Designing a small helical binder for MraZ

A phenylalanine on one of the target's helices, with an arginine about a turn away, marks this site on MraZ, a transcriptional regulator from Rhodospirillales. The binder is a 63-residue minibinder with two helices.

Target sequence (possibly one domain of the protein): MALFTGTFENKVDQKGRVSLPADYRDLLSDNGNRSFYIFPSPNADCLEACDETFMQRVADSIEEQAAMFSEEEQGLSYIISNARRVSYDSTGRFVLPAEFADYAGISNLAVFVGMAARFQIWQPDAHKASLPDRRNQARGLTLKLKRPGADQ

Starting binder: HLSKKEKRDRLYIAWNAFWAAYDIYLEAERRAEEDGDDGEELEAAERLFYEAAKDFFEALRSQ

Computed backbone of the complex, before any changes:
Amino acid sequence: MALFTGTFENKVDQKGRVSLPADYRDLLSDNGNRSFYIFPSPNADCLEACDETFMQRVADSIEEQAAMFSEEEQGLSYIISNARRVSYDSTGRFVLPAEFADYAGISNLAVFVGMAARFQIWQPDAHKASLPDRRNQARGLTLKLKRPGADQ
Amino acid sequence: HLSKKEKRDRLYIAWNAFWAAYDIYLEAERRAEEDGDDGEELEAAERLFYEAAKDFFEALRSQ
Repeated sequence: MALFTGTFENKVDQKGRVSLPADYRDLLSDNGNRSFYIFPSPNADCLEACDETFMQRVADSIEEQAAMFSEEEQGLSYIISNARRVSYDSTGRFVLPAEFADYAGISNLAVFVGMAARFQIWQPDAHKASLPDRRNQARGLTLKLKRPGADQ
Repeated sequence: HLSKKEKRDRLYIAWNAFWAAYDIYLEAERRAEEDGDDGEELEAAERLFYEAAKDFFEALRSQ
């Protein structure tokens, strides 16, 4: 299971090429297929990125739901319909699709943010602008954690 | 009566709950493989994942 952590900033060249953080490249390469998936974040001005394992489970779940639960397939369909598979080379360089760069406002710098089972790709200023909301939510979570118990 | 901000907050919560359900699903699979547990925990985690996906879609549609 991939565990994406940390925050990294890398340059994006004029053709949209950018390097994965070395740690992320290593996490993604365990299946011998140098690829991962990118899609627009549904709730932020960034891109979501995930591995093949997650995407395969989404795809398998849609097939199972289509047989049993037509309503629930709609949520997973957002991910499948908007995701693009991108390939990276042996040094971790990939081409960020222009439509995704435009969505996130990325031009010459990209920030990679680990989110455990996934990571995000941000324009640096947009990432900085998002930090106050995340700190407020973490403070709320910290107050719950001072009282041991369920997350309910 | 929900404001645009409140709708975005609900989407944020549903999206994070979806990823939390995925983490629970992965952990249930790991335990089933390592501990030889029956399928009850794994089946419950799978249902939670499907329900979280549905909740995410409902929140997305309400935007």

Nothing here is measured: every structure and outcome is a prediction. Each step edits the best design so far, called the parent. Edited residues always belong to the binder.

1. Q: Y22, on helix 1, packs against the target's F54, R57 and A117, while R61, on helix 2, has no steady contact. What follows from Y22->V and R61->L? A: Predicted binding weakens sharply, and no reliable pose emerges. Valine probably cannot fill the space of the tyrosine ring, although the two edits are not separated. The parent stays.

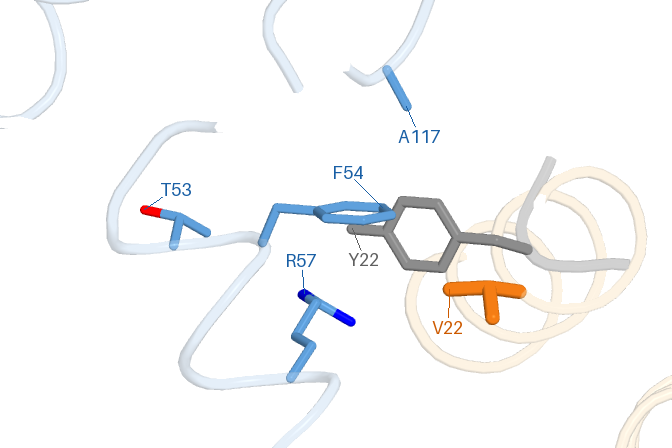
Y22->V near the target's T53, F54, R57 and A117, with the old side chain gray, the new one orange and target residues blue. The close-ups each come from a single predicted structure, whose polar contacts are dashed; the text goes by what most predictions agree on, which may be fewer bonds.

2. Q: On helix 2, F49 grazes the target's S61, K54 rests on its E72, and F57 lies against its Q74 and G75. How do F49->N, K54->R and F57->Q fare? A: The variant is a far poorer predicted binder and cannot be placed with confidence. Replacing two rings with polar amides may strip too much nonpolar surface from this helix.

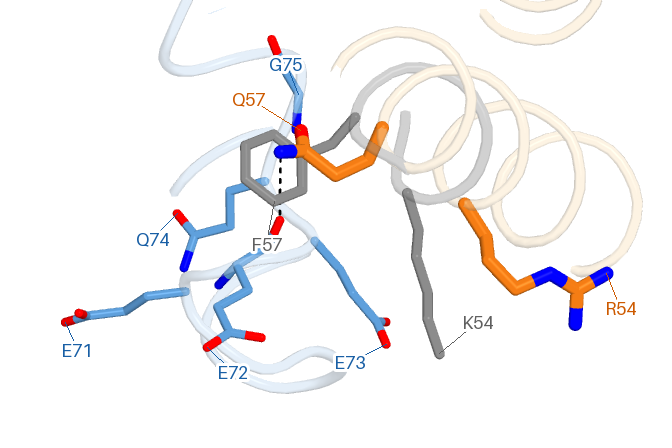
F57->Q and K54->R beside the target's E71, E72, Q74 and G75.

3. Q: L11 on helix 1 touches the target's N43. On helix 2, F56 meets the target's P42 and G75, and F57 its Q74 and G75. What do L11->Q, F56->A and F57->M do? A: Computed binding goes down steeply, leaving no trustworthy pose. Alanine at 56 removes a whole ring from the interface, a plausible cause, though no edit is tested alone.

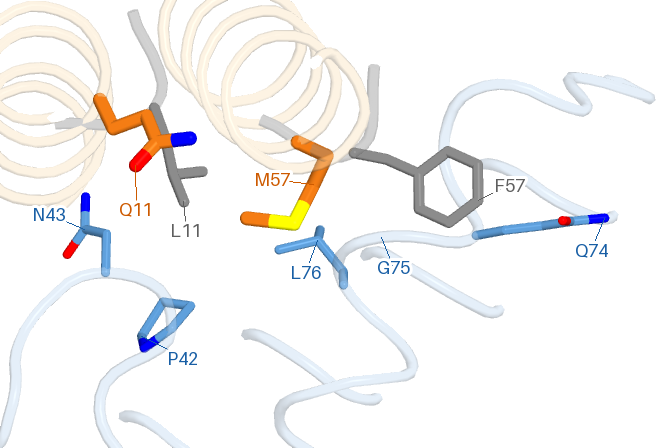
F57->M and L11->Q with the target's P42, N43, Q74, G75 and L76.

4. Q: W15 packs on the target's F39, P42, E48 and I79 and hydrogen-bonds to that E48. F18 covers the target's F54, L76 and I79, and L60 meets its Y78. What comes of W15->S, F18->V and L60->W? A: Predicted binding falls far below the parent's, with no dependable pose. Shrinking two helix 1 aromatics likely hollows out the interface, and the tryptophan at 60 may add crowding.

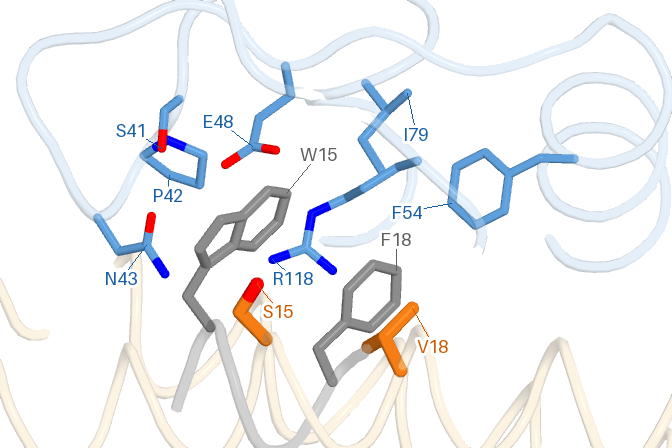
W15->S and F18->V among the target's P42, N43, E48, F54 and I79.

5. Q: L26, on helix 1, contacts the target's M1, and F56 sits against its P42 and G75. Where do L26->N and F56->L leave the design? A: It is a poorer predicted binder. N26 still reaches the target's M1 and the binder's L11 picks up target P42, but L56 only brushes target L76. Leucine may be a poor substitute for a flat ring lying against proline and glycine.

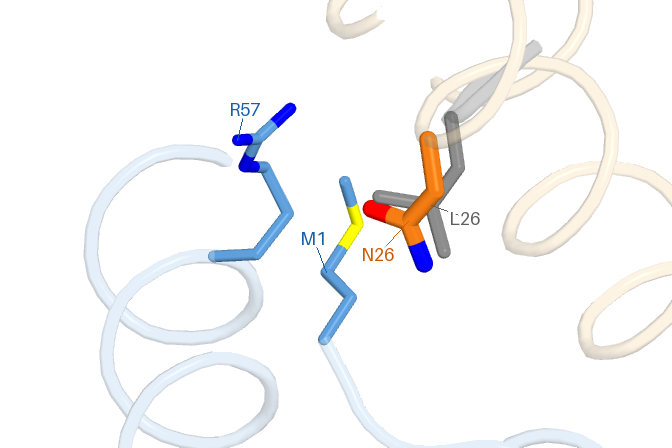
L26->N near the target's M1 and R57.

6. Q: On helix 1, W19 packs on the target's F54, A117 and R118, and E29 forms a salt bridge with its R57. What is the effect of W19->F and E29->T? A: The pair is predicted to weaken binding. F19 loses the target's A117, T29 holds nothing steadily, and the pose shifts. The binder's F18 leaves target F54 and I79, and its Y22 leaves target R57. New contacts with the target's D133, R134 and Q137 apparently fail to replace this central packing.

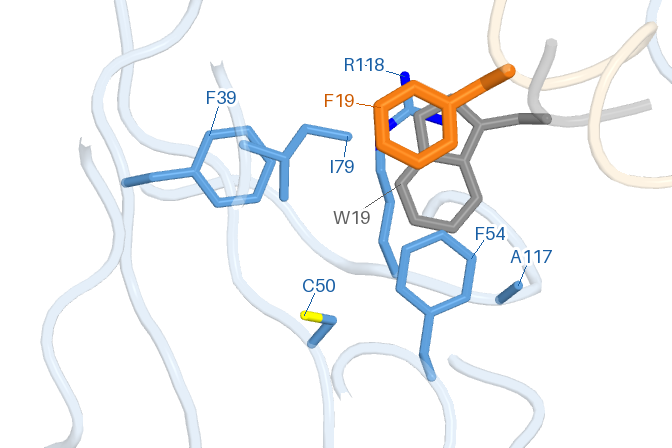
W19->F among the target's F39, F54, I79, A117 and R118.

7. Q: I13, on helix 1, has no steady contact with the target. What happens with I13->D? A: Computed binding goes down. D13 makes no steady contact either, and the binder's Y12 loses the target's Q137. The contacts offer little explanation, though aspartate's low helix propensity could matter.

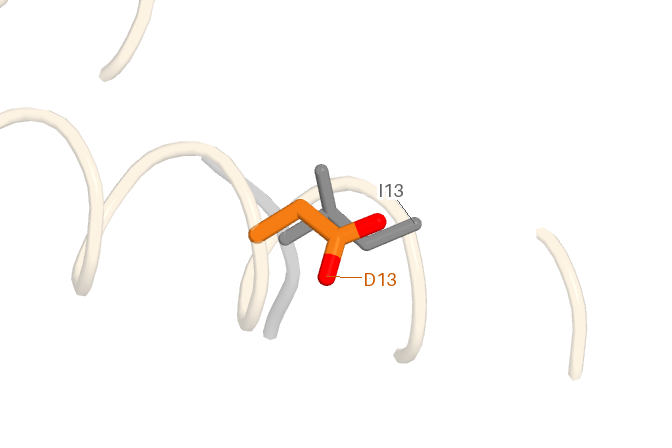
I13->D, with no target residue close enough to be drawn.

8. Q: A17, also on helix 1, likewise has no steady target contact. What happens with A17->N? A: This edit is predicted to strengthen binding, and the variant becomes the parent. N17 gains no steady contact itself, but the binder's F49 now packs on the target's L76. The effect may be indirect, perhaps through how the two helices sit together.

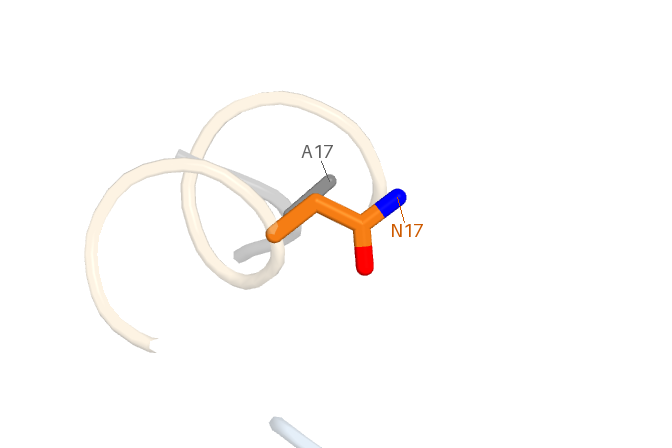
A17->N, with no target residue near enough to be shown.

9. Q: N16 just reaches the target's R118, and F18 packs on its F54, L76 and I79. How do N16->S and F18->W compare with the parent? A: They score below it in predicted binding. S16 grazes the target's L141, and W18 trades target F54 for G75. The binder's F49 gains target F54 and R57, but its W15 loses target N43 and its E29 loses the salt bridge. The larger ring probably disturbs a close fit.

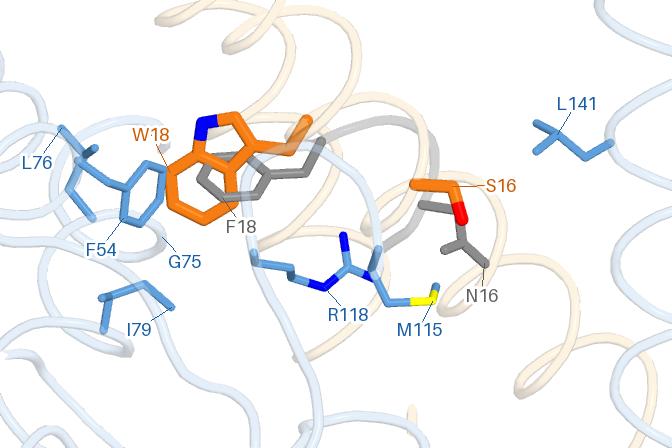
F18->W and N16->S with the target's F54, G75, L76, I79, R118 and L141.

10. Q: E29 pairs with the target's R57, and L60 rests on its Y78. What results from E29->P and L60->A? A: Computed binding drops a long way, and no convincing pose remains. Proline removes the charge and may distort helix 1, while alanine offers the target's tyrosine little to pack against. Either could be responsible.

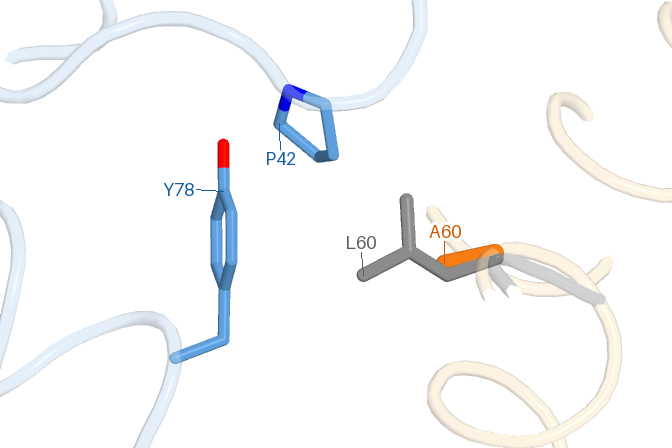
L60->A near the target's P42 and Y78, with the variant laid onto the parent's pose.

11. Q: In the parent, F49 touches the target's L76, and F56 fits against its P42, G75 and Y78. What do F49->M and F56->Y bring? A: The result is a much poorer predicted binder whose placement is uncertain. The added hydroxyl at 56 may lack room or a partner in a snug spot, but the lost ring at 49 could also contribute.

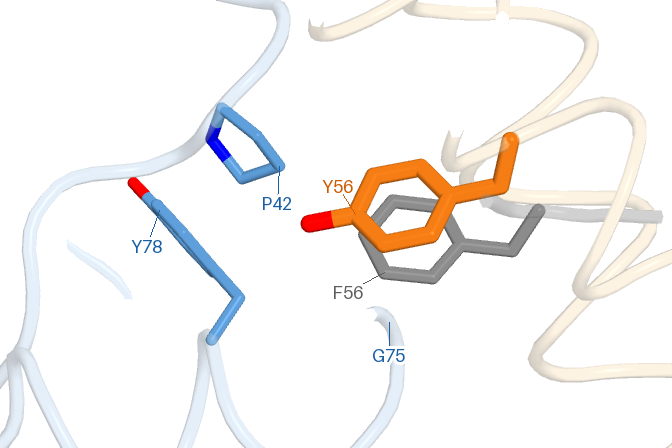
F56->Y beside the target's P42, G75 and Y78.

12. Q: Y25, on helix 1, packs on the target's R57. F57 meets the target's E71, Q74 and G75, and E58 lies near the like-charged target E71. How do Y25->F, F57->L and E58->G fare? A: Predicted binding is about unchanged, so the parent stays. F25 keeps the target's R57, L57 keeps its Q74 and G75, the charge repulsion disappears, and the binder's R61 hydrogen-bonds to target Q74. Neither the hydroxyl at 25 nor the ring at 57 seems essential, though gains and losses may cancel.

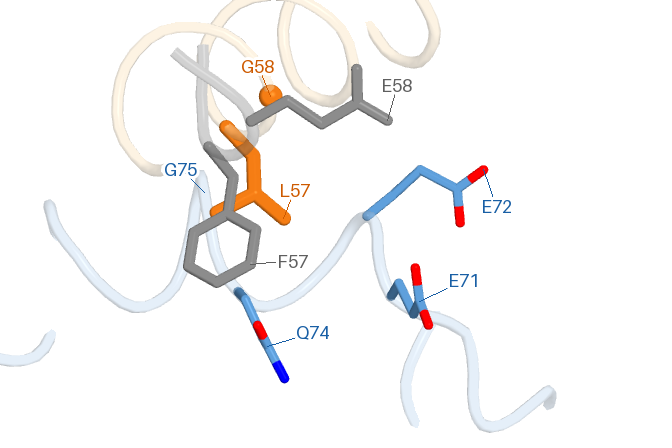
F57->L and E58->G by the target's E71, E72, Q74 and G75.

13. Q: Y25 still lies on the target's R57, and F57 on its E71, Q74 and G75. What follows from Y25->E and F57->M? A: Computed binding goes up, and both edits carry forward. E25 packs on the target's R57 and takes over the salt bridge from the binder's E29, while M57 keeps target Q74 and G75. The binder's F49 moves from target L76 to R57, and its E46 no longer sits close to target E64. Glutamate plausibly suits the arginine by offering both packing and opposite charge, but the credit is shared.

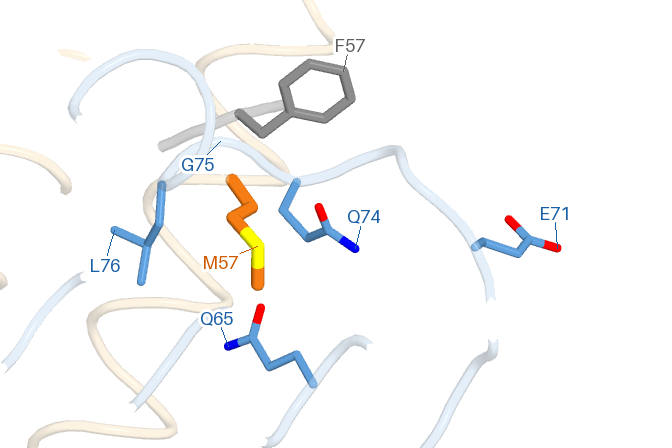
F57->M with the target's Q65, E71, Q74, G75 and L76.

14. Q: F18 packs on the target's F54, L76 and I79, D23 skims its A116 and A117, and A53, on helix 2, touches its L76. What comes of F18->A, D23->E and A53->R? A: They are predicted to weaken binding severely, and no reliable pose is found. A cavity at 18 and a bulky charge at 53 would both suit this hydrophobic patch badly.

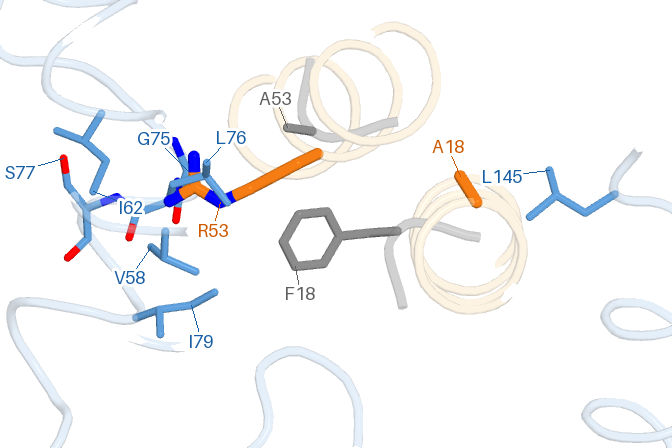
A53->R and F18->A near the target's V58, I62, L76 and I79, overlaid on the parent's pose.

15. Q: L11 contacts the target's N43, and R61 has no steady partner. Y22 packs on the target's F54, R57 and A117 and hydrogen-bonds to the backbone of that F54. What do L11->K, Y22->D and R61->M do? A: The variant scores far below the parent in predicted binding and has no credible pose. As in step 1, losing the tyrosine is the likeliest cause, although position 61 changes both times too.

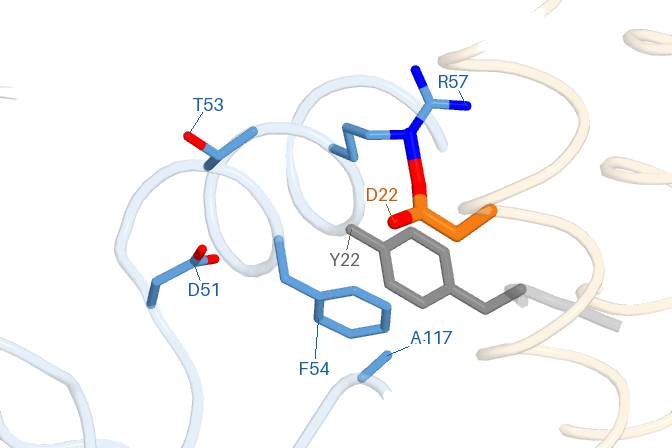
Y22->D near the target's D51, T53, F54, R57 and A117.

16. Q: E25 packs on and ion-pairs with the target's R57, E27 has no steady contact, and Y50, on helix 2, leans on the target's Q65. How do E25->D, E27->N and Y50->W turn out? A: Computed binding goes down. D25 keeps the salt bridge but loses the packing, N27 grazes the target's M1, and W50 lies on its E64 and F69. The binder's E46 again nears target E64. The shorter acid and renewed repulsion may both cost something.

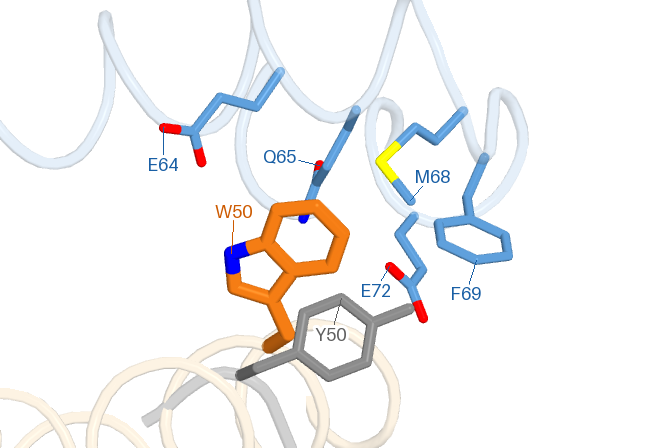
Y50->W beside the target's E64, Q65, M68 and F69.

17. Q: Y12 packs on the target's Q137, Y50 on its Q65, and A53 on its L76. What is the effect of Y12->N, Y50->D and A53->L? A: The variant is a better predicted binder and becomes the parent. The pose shifts. N12 hydrogen-bonds to the target's N43, and L53 packs on its V58. D50 forms a salt bridge with target R57, a hydrogen bond with S61 and a backbone hydrogen bond with Q65, despite lying near the like-charged E64. The binder's E46, F49 and F56 gain contacts too. Together these seem to outweigh the losses, which are the binder's L11 on target N43, F18 on target L76, and the W15 hydrogen bond to target E48. No single edit can claim the gain.

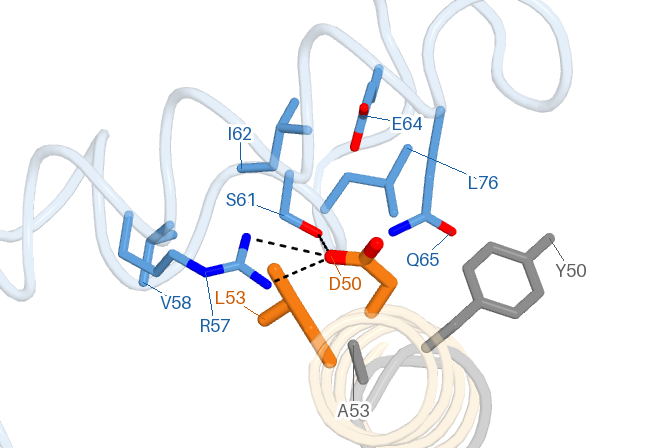
Y50->D and A53->L among the target's R57, V58, S61, E64, Q65 and L76.

18. Q: R8 has no steady contact, D23 skims the target's A116 and A117, and M57 packs on its G75 and L76. What results from R8->K, D23->Q and M57->I? A: Predicted binding holds about level, and the parent stays. K8 remains free, Q23 packs on the target's A117, I57 switches to its F69, and the binder's Y22 regains the hydrogen bond to the target's F54 backbone. These positions appear to tolerate conservative changes.

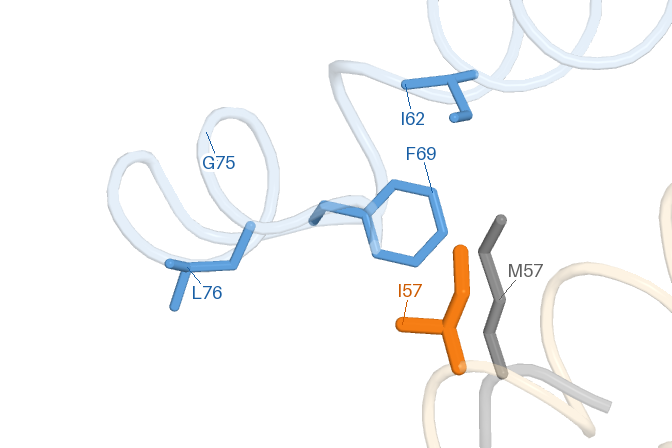
M57->I near the target's I62, F69, G75 and L76.

The best design is the one from step 17, carrying Y12->N, A17->N, Y25->E, Y50->D, A53->L and F57->M. It is a far better predicted binder than the start, with a confidently modelled interface.

Final binder: HLSKKEKRDRLNIAWNNFWAAYDIELEAERRAEEDGDDGEELEAAERLFDEALKDFMEALRSQ

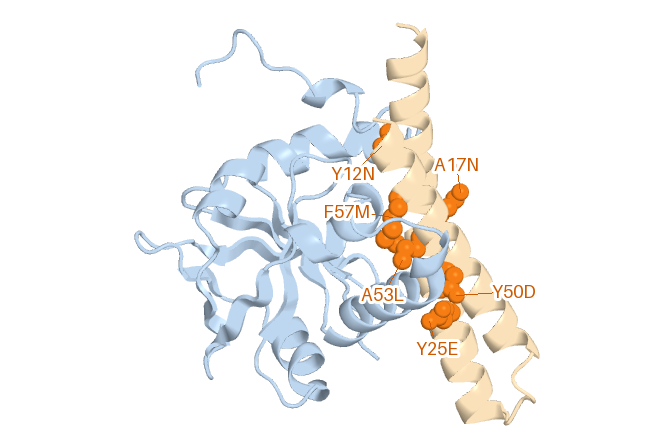
The whole final complex, with the target pale blue, the binder pale orange and side chains that differ from the start as orange spheres.

What does this target want? The predictions favor an aromatic face on the binder's helix 1, with W15 against the target's F39, P42 and I79, and F18, W19 and Y22 around its F54. On helix 2 they favor F56 against the target's P42 and I79, F49 by its R57 and S61, and leucines at 53 and 60 facing its V58 and Y78. Binder position 57 accepts several nonpolar side chains.

Around this core, the predictions favor acids at binder positions 25 and 50 for the target's R57, and asparagine at 12 for its N43. Most of these preferences come from combined edits, so individual contributions remain uncertain. Asparagine at 17 is favored on its own, without a steady target contact.

The models argue against shrinking the core aromatics or enlarging those at 18 and 56, and against a charge at 22 or 53, proline at 29 or aspartate at 13.